# Side-chain swaps in a minibinder for a winged helix-turn-helix regulator

A phenylalanine near the target's N terminus sits amid a hydrophobic surface, with charged residues along one edge. The target is a winged helix-turn-helix transcriptional regulator from Luteibaculum oceani, and the binder was a 67-residue design with two helices. All structures and binding outcomes here were computed, and none was measured.

Target sequence: MRGMEEKVFRALADEHRRKLLKLIHDAKREYNLSELSELFPMTRQGLSKHLSKLIGADLIQVRFEGREKFFRANIEPLEFVGSWLGDFGISSSNEWKQNEIADPDNKRTKPNSFLDFIESQNQ

Starting binder: SKKKLSKDQVIDLIFDAIKIFVEIVDEGEKEDKKKGNKDGKKTNEAFDKGMKLMKDYFKAILEAKNN

Modelled complex:
Amino acid sequence: MRGMEEKVFRALADEHRRKLLKLIHDAKREYNLSELSELFPMTRQGLSKHLSKLIGADLIQVRFEGREKFFRANIEPLEFVGSWLGDFGISSSNEWKQNEIADPDNKRTKPNSFLDFIESQNQ
Amino acid sequence: SKKKLSKDQVIDLIFDAIKIFVEIVDEGEKEDKKKGNKDGKKTNEAFDKGMKLMKDYFKAILEAKNN
Repeated sequence: MRGMEEKVFRALADEHRRKLLKLIHDAKREYNLSELSELFPMTRQGLSKHLSKLIGADLIQVRFEGREKFFRANIEPLEFVGSWLGDFGISSSNEWKQNEIADPDNKRTKPNSFLDFIESQNQ
Repeated sequence: SKKKLSKDQVIDLIFDAIKIFVEIVDEGEKEDKKKGNKDGKKTNEAFDKGMKLMKDYFKAILEAKNN
């Protein structure tokens, strides 16, 4: 259980992996590695490493057709993130009551970063 | 009010927090390896602490209690 949660968070922690996952998901189709290498600005080796991490989290699934691999997005592991966020009330759009957390005033109304929050908790 | 977080902004905050969470867990893993802990004690502590911190963070920035 913890292992799968950690794999999902680790897979989503990298900006390139999030962009890769979104690209495949939005296309509503499967891709082979050659097609992805033409669409995404990184080497085939880099793509393969990112795909491995997404596959390990079940965010990308592989289908074989002969000797060729096709990659498709799977949003089921994101339901864990949604359920986890629901514990905070985030998943309910109307339950947020459109909180006014950020203001362009640049001072006390901007949302603190998670790093700032962690630091405040150590005091 | 005139300024509210969009769903895209909330998603960005979530992923920024997840990135730092992973760093916290990685530090616990490094401590376990440095000390030879095979049971993952520091990793588990880091995971639990990080999850709670993220939960508390999002409660603090995304809720307003005005019922």

Each trial applied one or more swaps to the baseline, the best design up to that point, and was compared with it.

## Trial 1: S1H/M51W

Binder S1, in the N-terminal loop, had no stable partner, while M51 in helix 2 lay against target F9 and W84. The pair of swaps gave a predicted loss. The complex could not be modelled reliably. Tryptophan may have been too bulky beside those rings, although neither swap was tested alone.

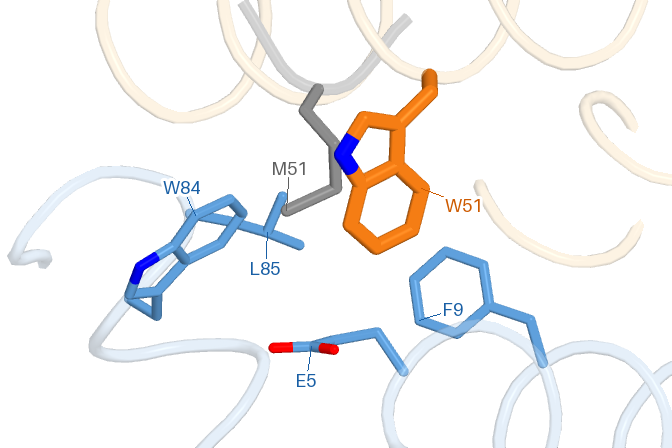
M51W near target F9, W84 and L85, with the old side chain gray, the new one orange and target residues blue. In every panel, a dashed line is a polar contact in that particular model; the discussion ignores those that don't recur across predictions.

## Trial 2: N44D/K55N

In helix 2, N44 hydrogen-bonded to target R2 and K55 rested on target F88. A predicted gain made this design the baseline. D44 only grazed R2, whereas N55 kept the F88 contact and added a hydrogen bond to target W84. Either that bond or the acid near R2 could have helped.

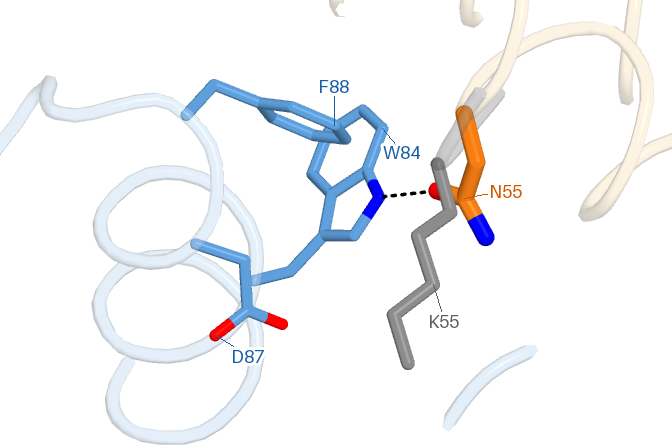
K55N beside target W84, D87 and F88.

## Trial 3: F21Y

F21 in helix 1 lay against target F9. Adding a hydroxyl caused a large predicted loss. Y21 still met F9, so the contacts did not explain the result, though burying an unpaired polar group is one possible cost.

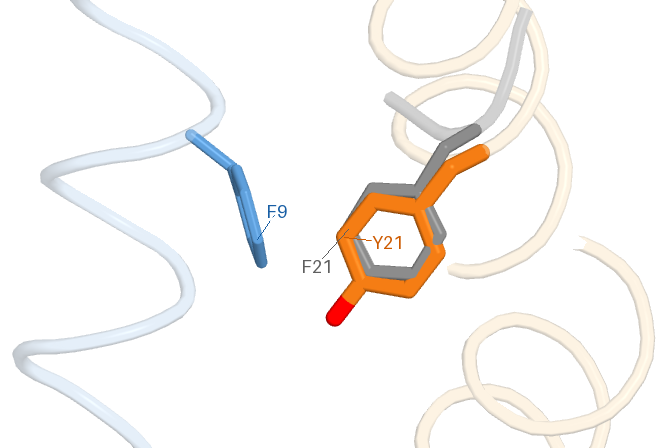
F21Y beside target F9.

## Trial 4: D26K

D26 in helix 1 formed a salt bridge with target R10. Reversing its charge brought a large predicted loss, and no dependable binding arrangement emerged. Lysine probably replaced the attraction to R10 with repulsion.

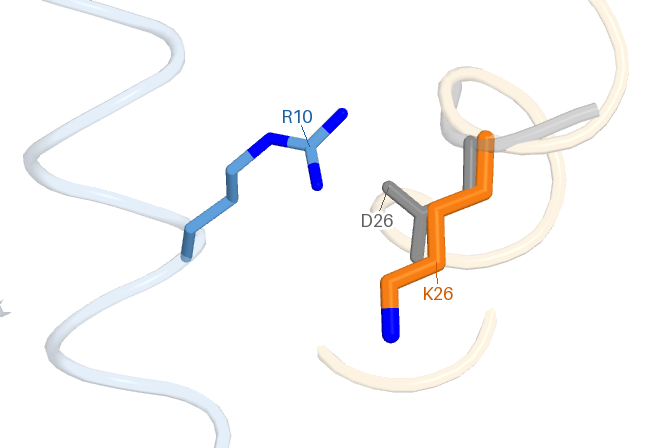
D26K near target R10.

## Trial 5: F47Y

F47 in helix 2 contacted target R2, E5 and E6. Tyrosine produced a predicted gain and was carried forward. Y47 stayed against R2 and E6 and hydrogen-bonded to E5, suggesting that a hydroxyl suited this charged edge. The binder also moved, with its I14 reaching target I90 and its K7 leaving target W96.

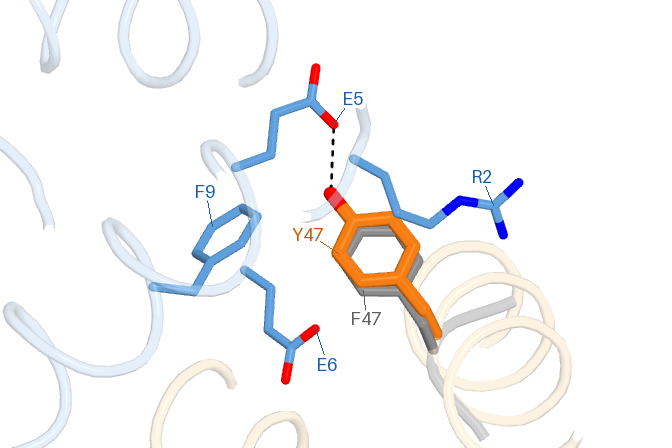
F47Y among target R2, E5, E6 and F9.

## Trial 6: I18M

I18 in helix 1 nestled against target F9 and A13. The predicted loss with methionine was large, and the binder could not be placed with confidence. A longer, flexible side chain may have fitted less well than compact, β-branched isoleucine.

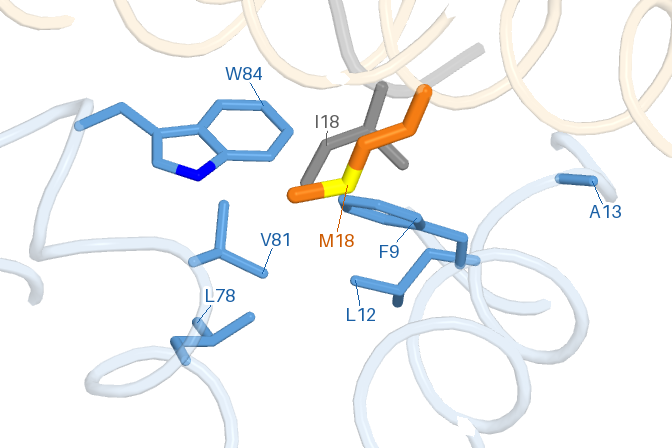
I18M near target F9, L12, A13 and W84.

## Trial 7: D56G

D56 in helix 2 leaned on target F117. Removing its side chain led to a large predicted loss. G56 scarcely reached F117, and the binder resettled, gaining some contacts while its I14, I18 and V25 lost target I90, A13 and E6, respectively. Glycine may have both removed useful surface and loosened the helix.

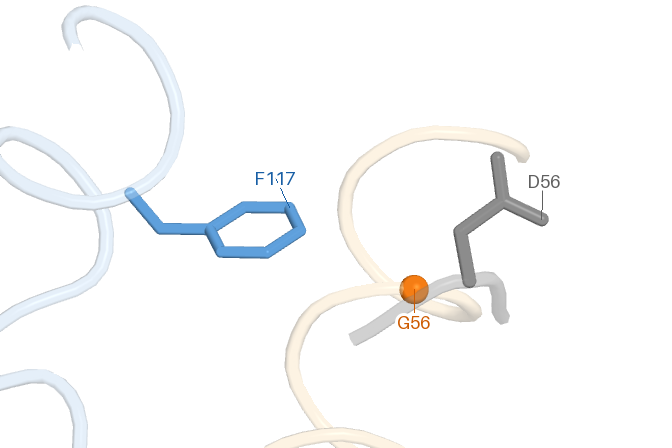
D56G beside target F117.

## Trial 8: I11L

I11 in helix 1 made no lasting contact with the target. The prediction was essentially unchanged with leucine, and the baseline stayed. L11 also had no partner, which probably explained the tolerance.

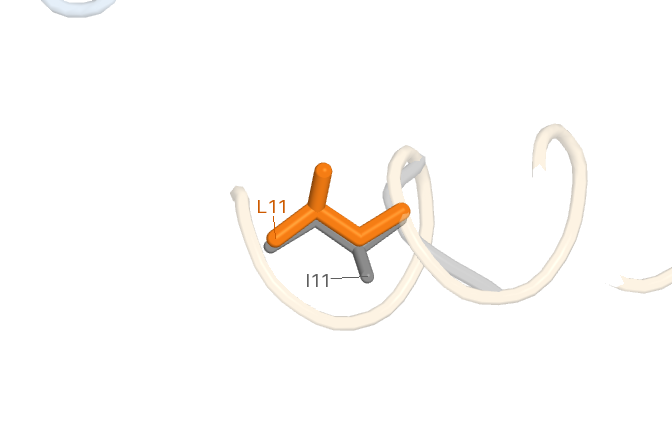
I11L, with no target residue close enough to draw.

## Trial 9: A17R/I18P

These neighbors in helix 1 touched the target at F114 (from A17) and at F9 and A13 (from I18). Together the swaps gave a large predicted loss, with no trustworthy model of the complex. Arginine could have crowded a hydrophobic spot and proline could have distorted the helix, but their effects were not separated.

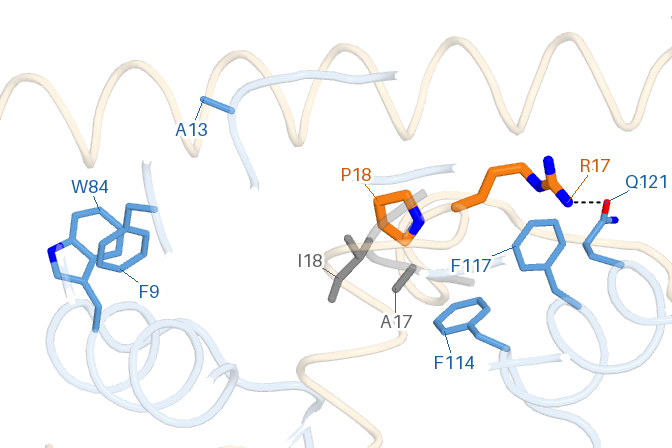
A17R/I18P near target F9, A13, W84 and F114.

## Trial 10: I14F/L62G

I14 in helix 1 contacted target L85 and I90, and L62 in the C-terminal loop also met I90. The result was a predicted loss. F14 spread across target F9, V81, W84 and L85, while G62 only brushed target F88 and I90. The binder shifted, and its V22 and V25 lost contacts. The larger ring may have displaced helix 1, or the missing leucine may have mattered more.

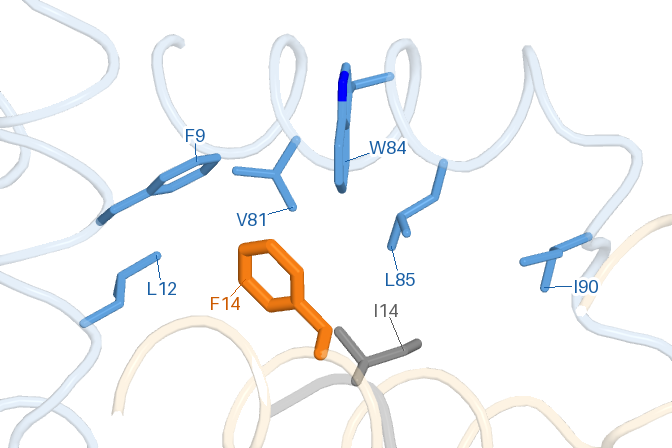
I14F among target F9, V81, W84, L85 and I90.

## Trial 11: I18L/A64I

I18 sat against target F9 and A13, and A64 in the C-terminal loop touched target W96. A large predicted loss followed. L18 kept both partners, but I64 met target F88 instead, and the repositioned binder lost the contacts of V22 with F9 and A13. Position 18 may have needed isoleucine's exact shape, as trial 6 suggested, though A64I could also have been responsible.

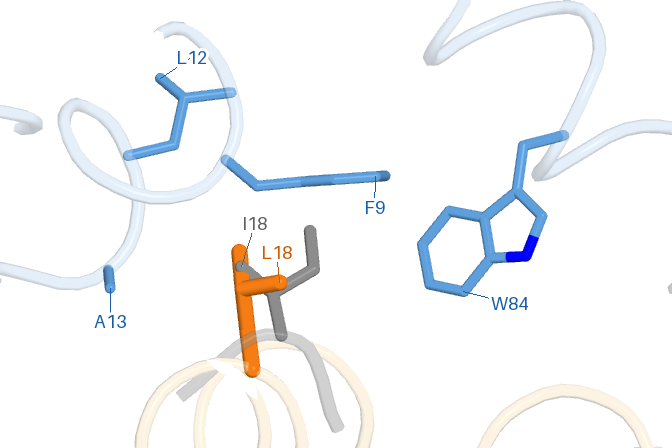
I18L near target F9, L12, A13 and W84.

## Trial 12: K3G

K3 in the N-terminal loop only skimmed target W96, K97 and Q98. Glycine was predicted to be neutral and was not kept. G3 had no stable contact, so the lysine had apparently contributed little.

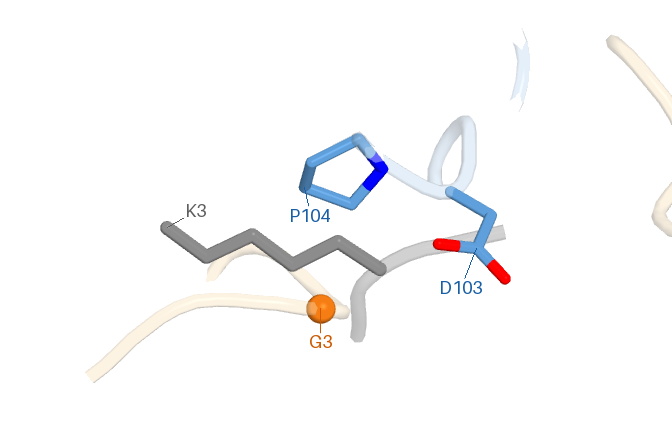
K3G near target D103 and P104, with the old binder superimposed on the new model.

## Trial 13: V22P

V22 in helix 1 fitted against target F9, R10 and A13. Proline gave a large predicted loss and left the binder's placement uncertain. Lacking a backbone amide hydrogen, it probably disrupted the helix where it crossed the site.

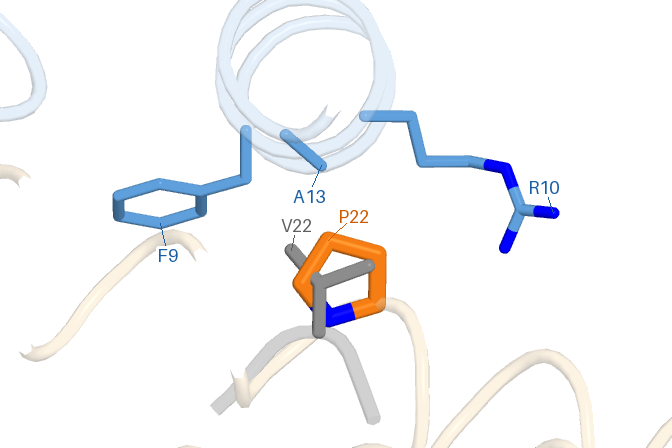
V22P near target F9, R10 and A13.

## Trial 14: E29K

E29 in helix 1 formed a salt bridge with target R10. The charge reversal yielded a predicted gain and entered the baseline. K29 paired with target E6, although it now lay near the like charge of R10. The binder adjusted, bringing its L5 to target P111 and taking V22 off target A13. Pairing with E6 may have outweighed the repulsion, since binder D26 remained to engage R10.

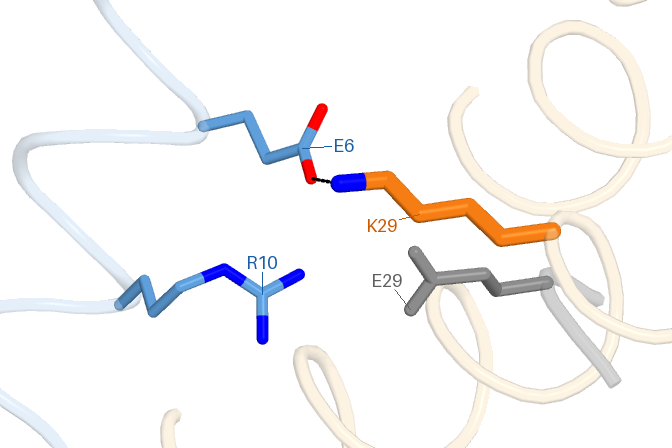
E29K beside target E6 and R10.

## Trial 15: D8E

D8 in helix 1 had no regular target partner. Glutamate made little predicted difference and was not adopted. E8 likewise stayed out of contact, so the added length probably had nothing to act on.

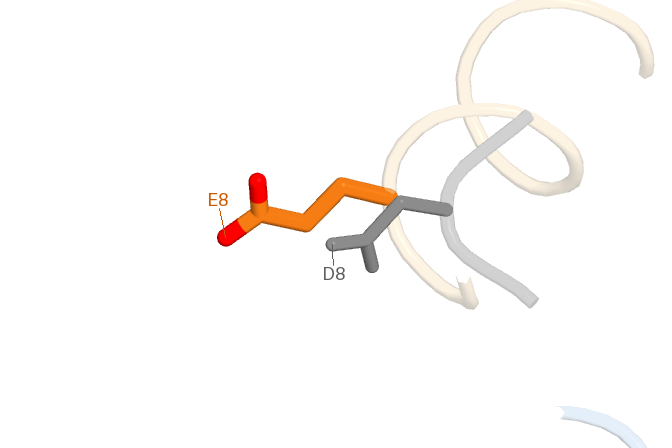
D8E, with no target residue within drawing range.

## Trial 16: K7R/E45K

K7 in helix 1 lay on target W96 in this baseline, while E45 in helix 2 had no steady partner. With no clear predicted change, the baseline stood. R7 retained W96 and K45 remained unengaged, suggesting that either long, basic side chain could cover the tryptophan.

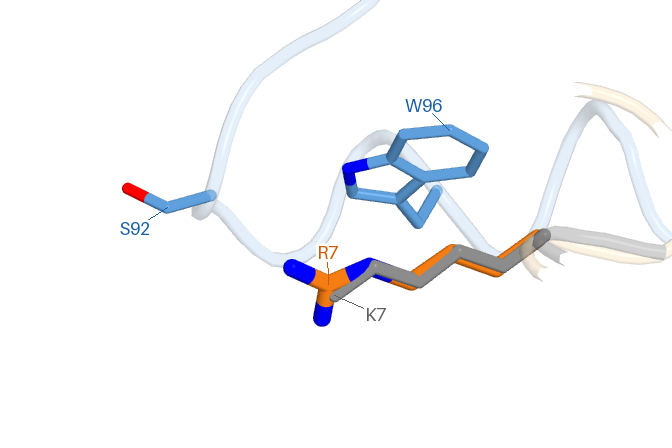
K7R near target S92 and W96.

## Trial 17: F58I

F58 in helix 2 contacted target W84 and F88. Isoleucine left the prediction about level and was not retained. I58 held both contacts, while binder I14 and I18 gained W84 and M54 gained target F9. These additions may have compensated for the smaller side chain.

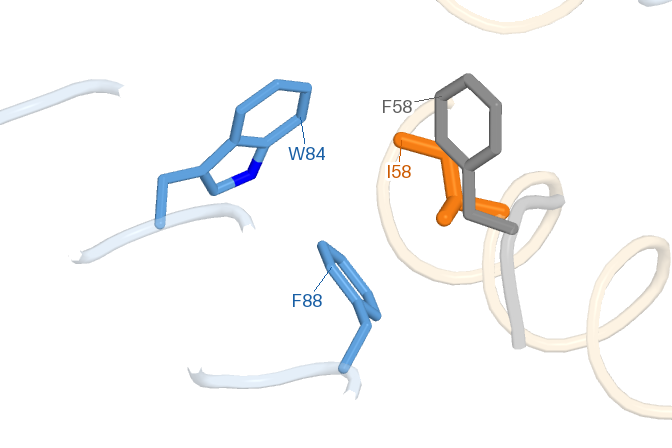
F58I beside target W84 and F88.

## The final design

The best design came from trial 14 and carried E29K/N44D/F47Y/K55N. It showed a large predicted gain over the start, with a confidently modelled interface in which D44 now formed a salt bridge with target R2.

Final binder: SKKKLSKDQVIDLIFDAIKIFVEIVDEGKKEDKKKGNKDGKKTDEAYDKGMKLMNDYFKAILEAKNN

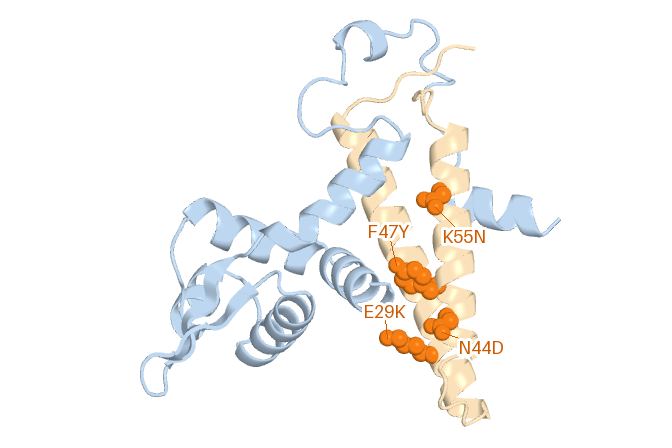
The final complex, with the target pale blue, the binder pale orange and side chains that differ from the start as orange spheres.

## What the predictions favor

The predictions favored closely fitted nonpolar side chains around target F9 and A13, supplied by binder I18, F21 and V22. Binder I14, M51, M54 and a hydrophobic residue at 58, either phenylalanine or isoleucine, covered the patch of target W84, L85 and F88. Binder A17, I20, L53, D56 and Y57 engaged the region of target F114 and F117, although most of these were never varied alone.

At the polar edge, the models favored matched partners: an acid at binder 26 for target R10, lysine at 29 for E6 and tyrosine at 47 for E5. Acids at binder 44 and 48 faced target R2 and N55 hydrogen-bonded to target W84, but the swaps at 44 and 55 were supported only as a pair. Binder positions 3, 7, 8, 11 and 45 tolerated the swaps tried.

The predictions argued against proline in the contact stretch of helix 1, glycine at 56, tyrosine at 21, lysine at 26 and replacing I18. Extra bulk at 14, 17 or 51 also warranted caution, though each was tested only alongside another swap.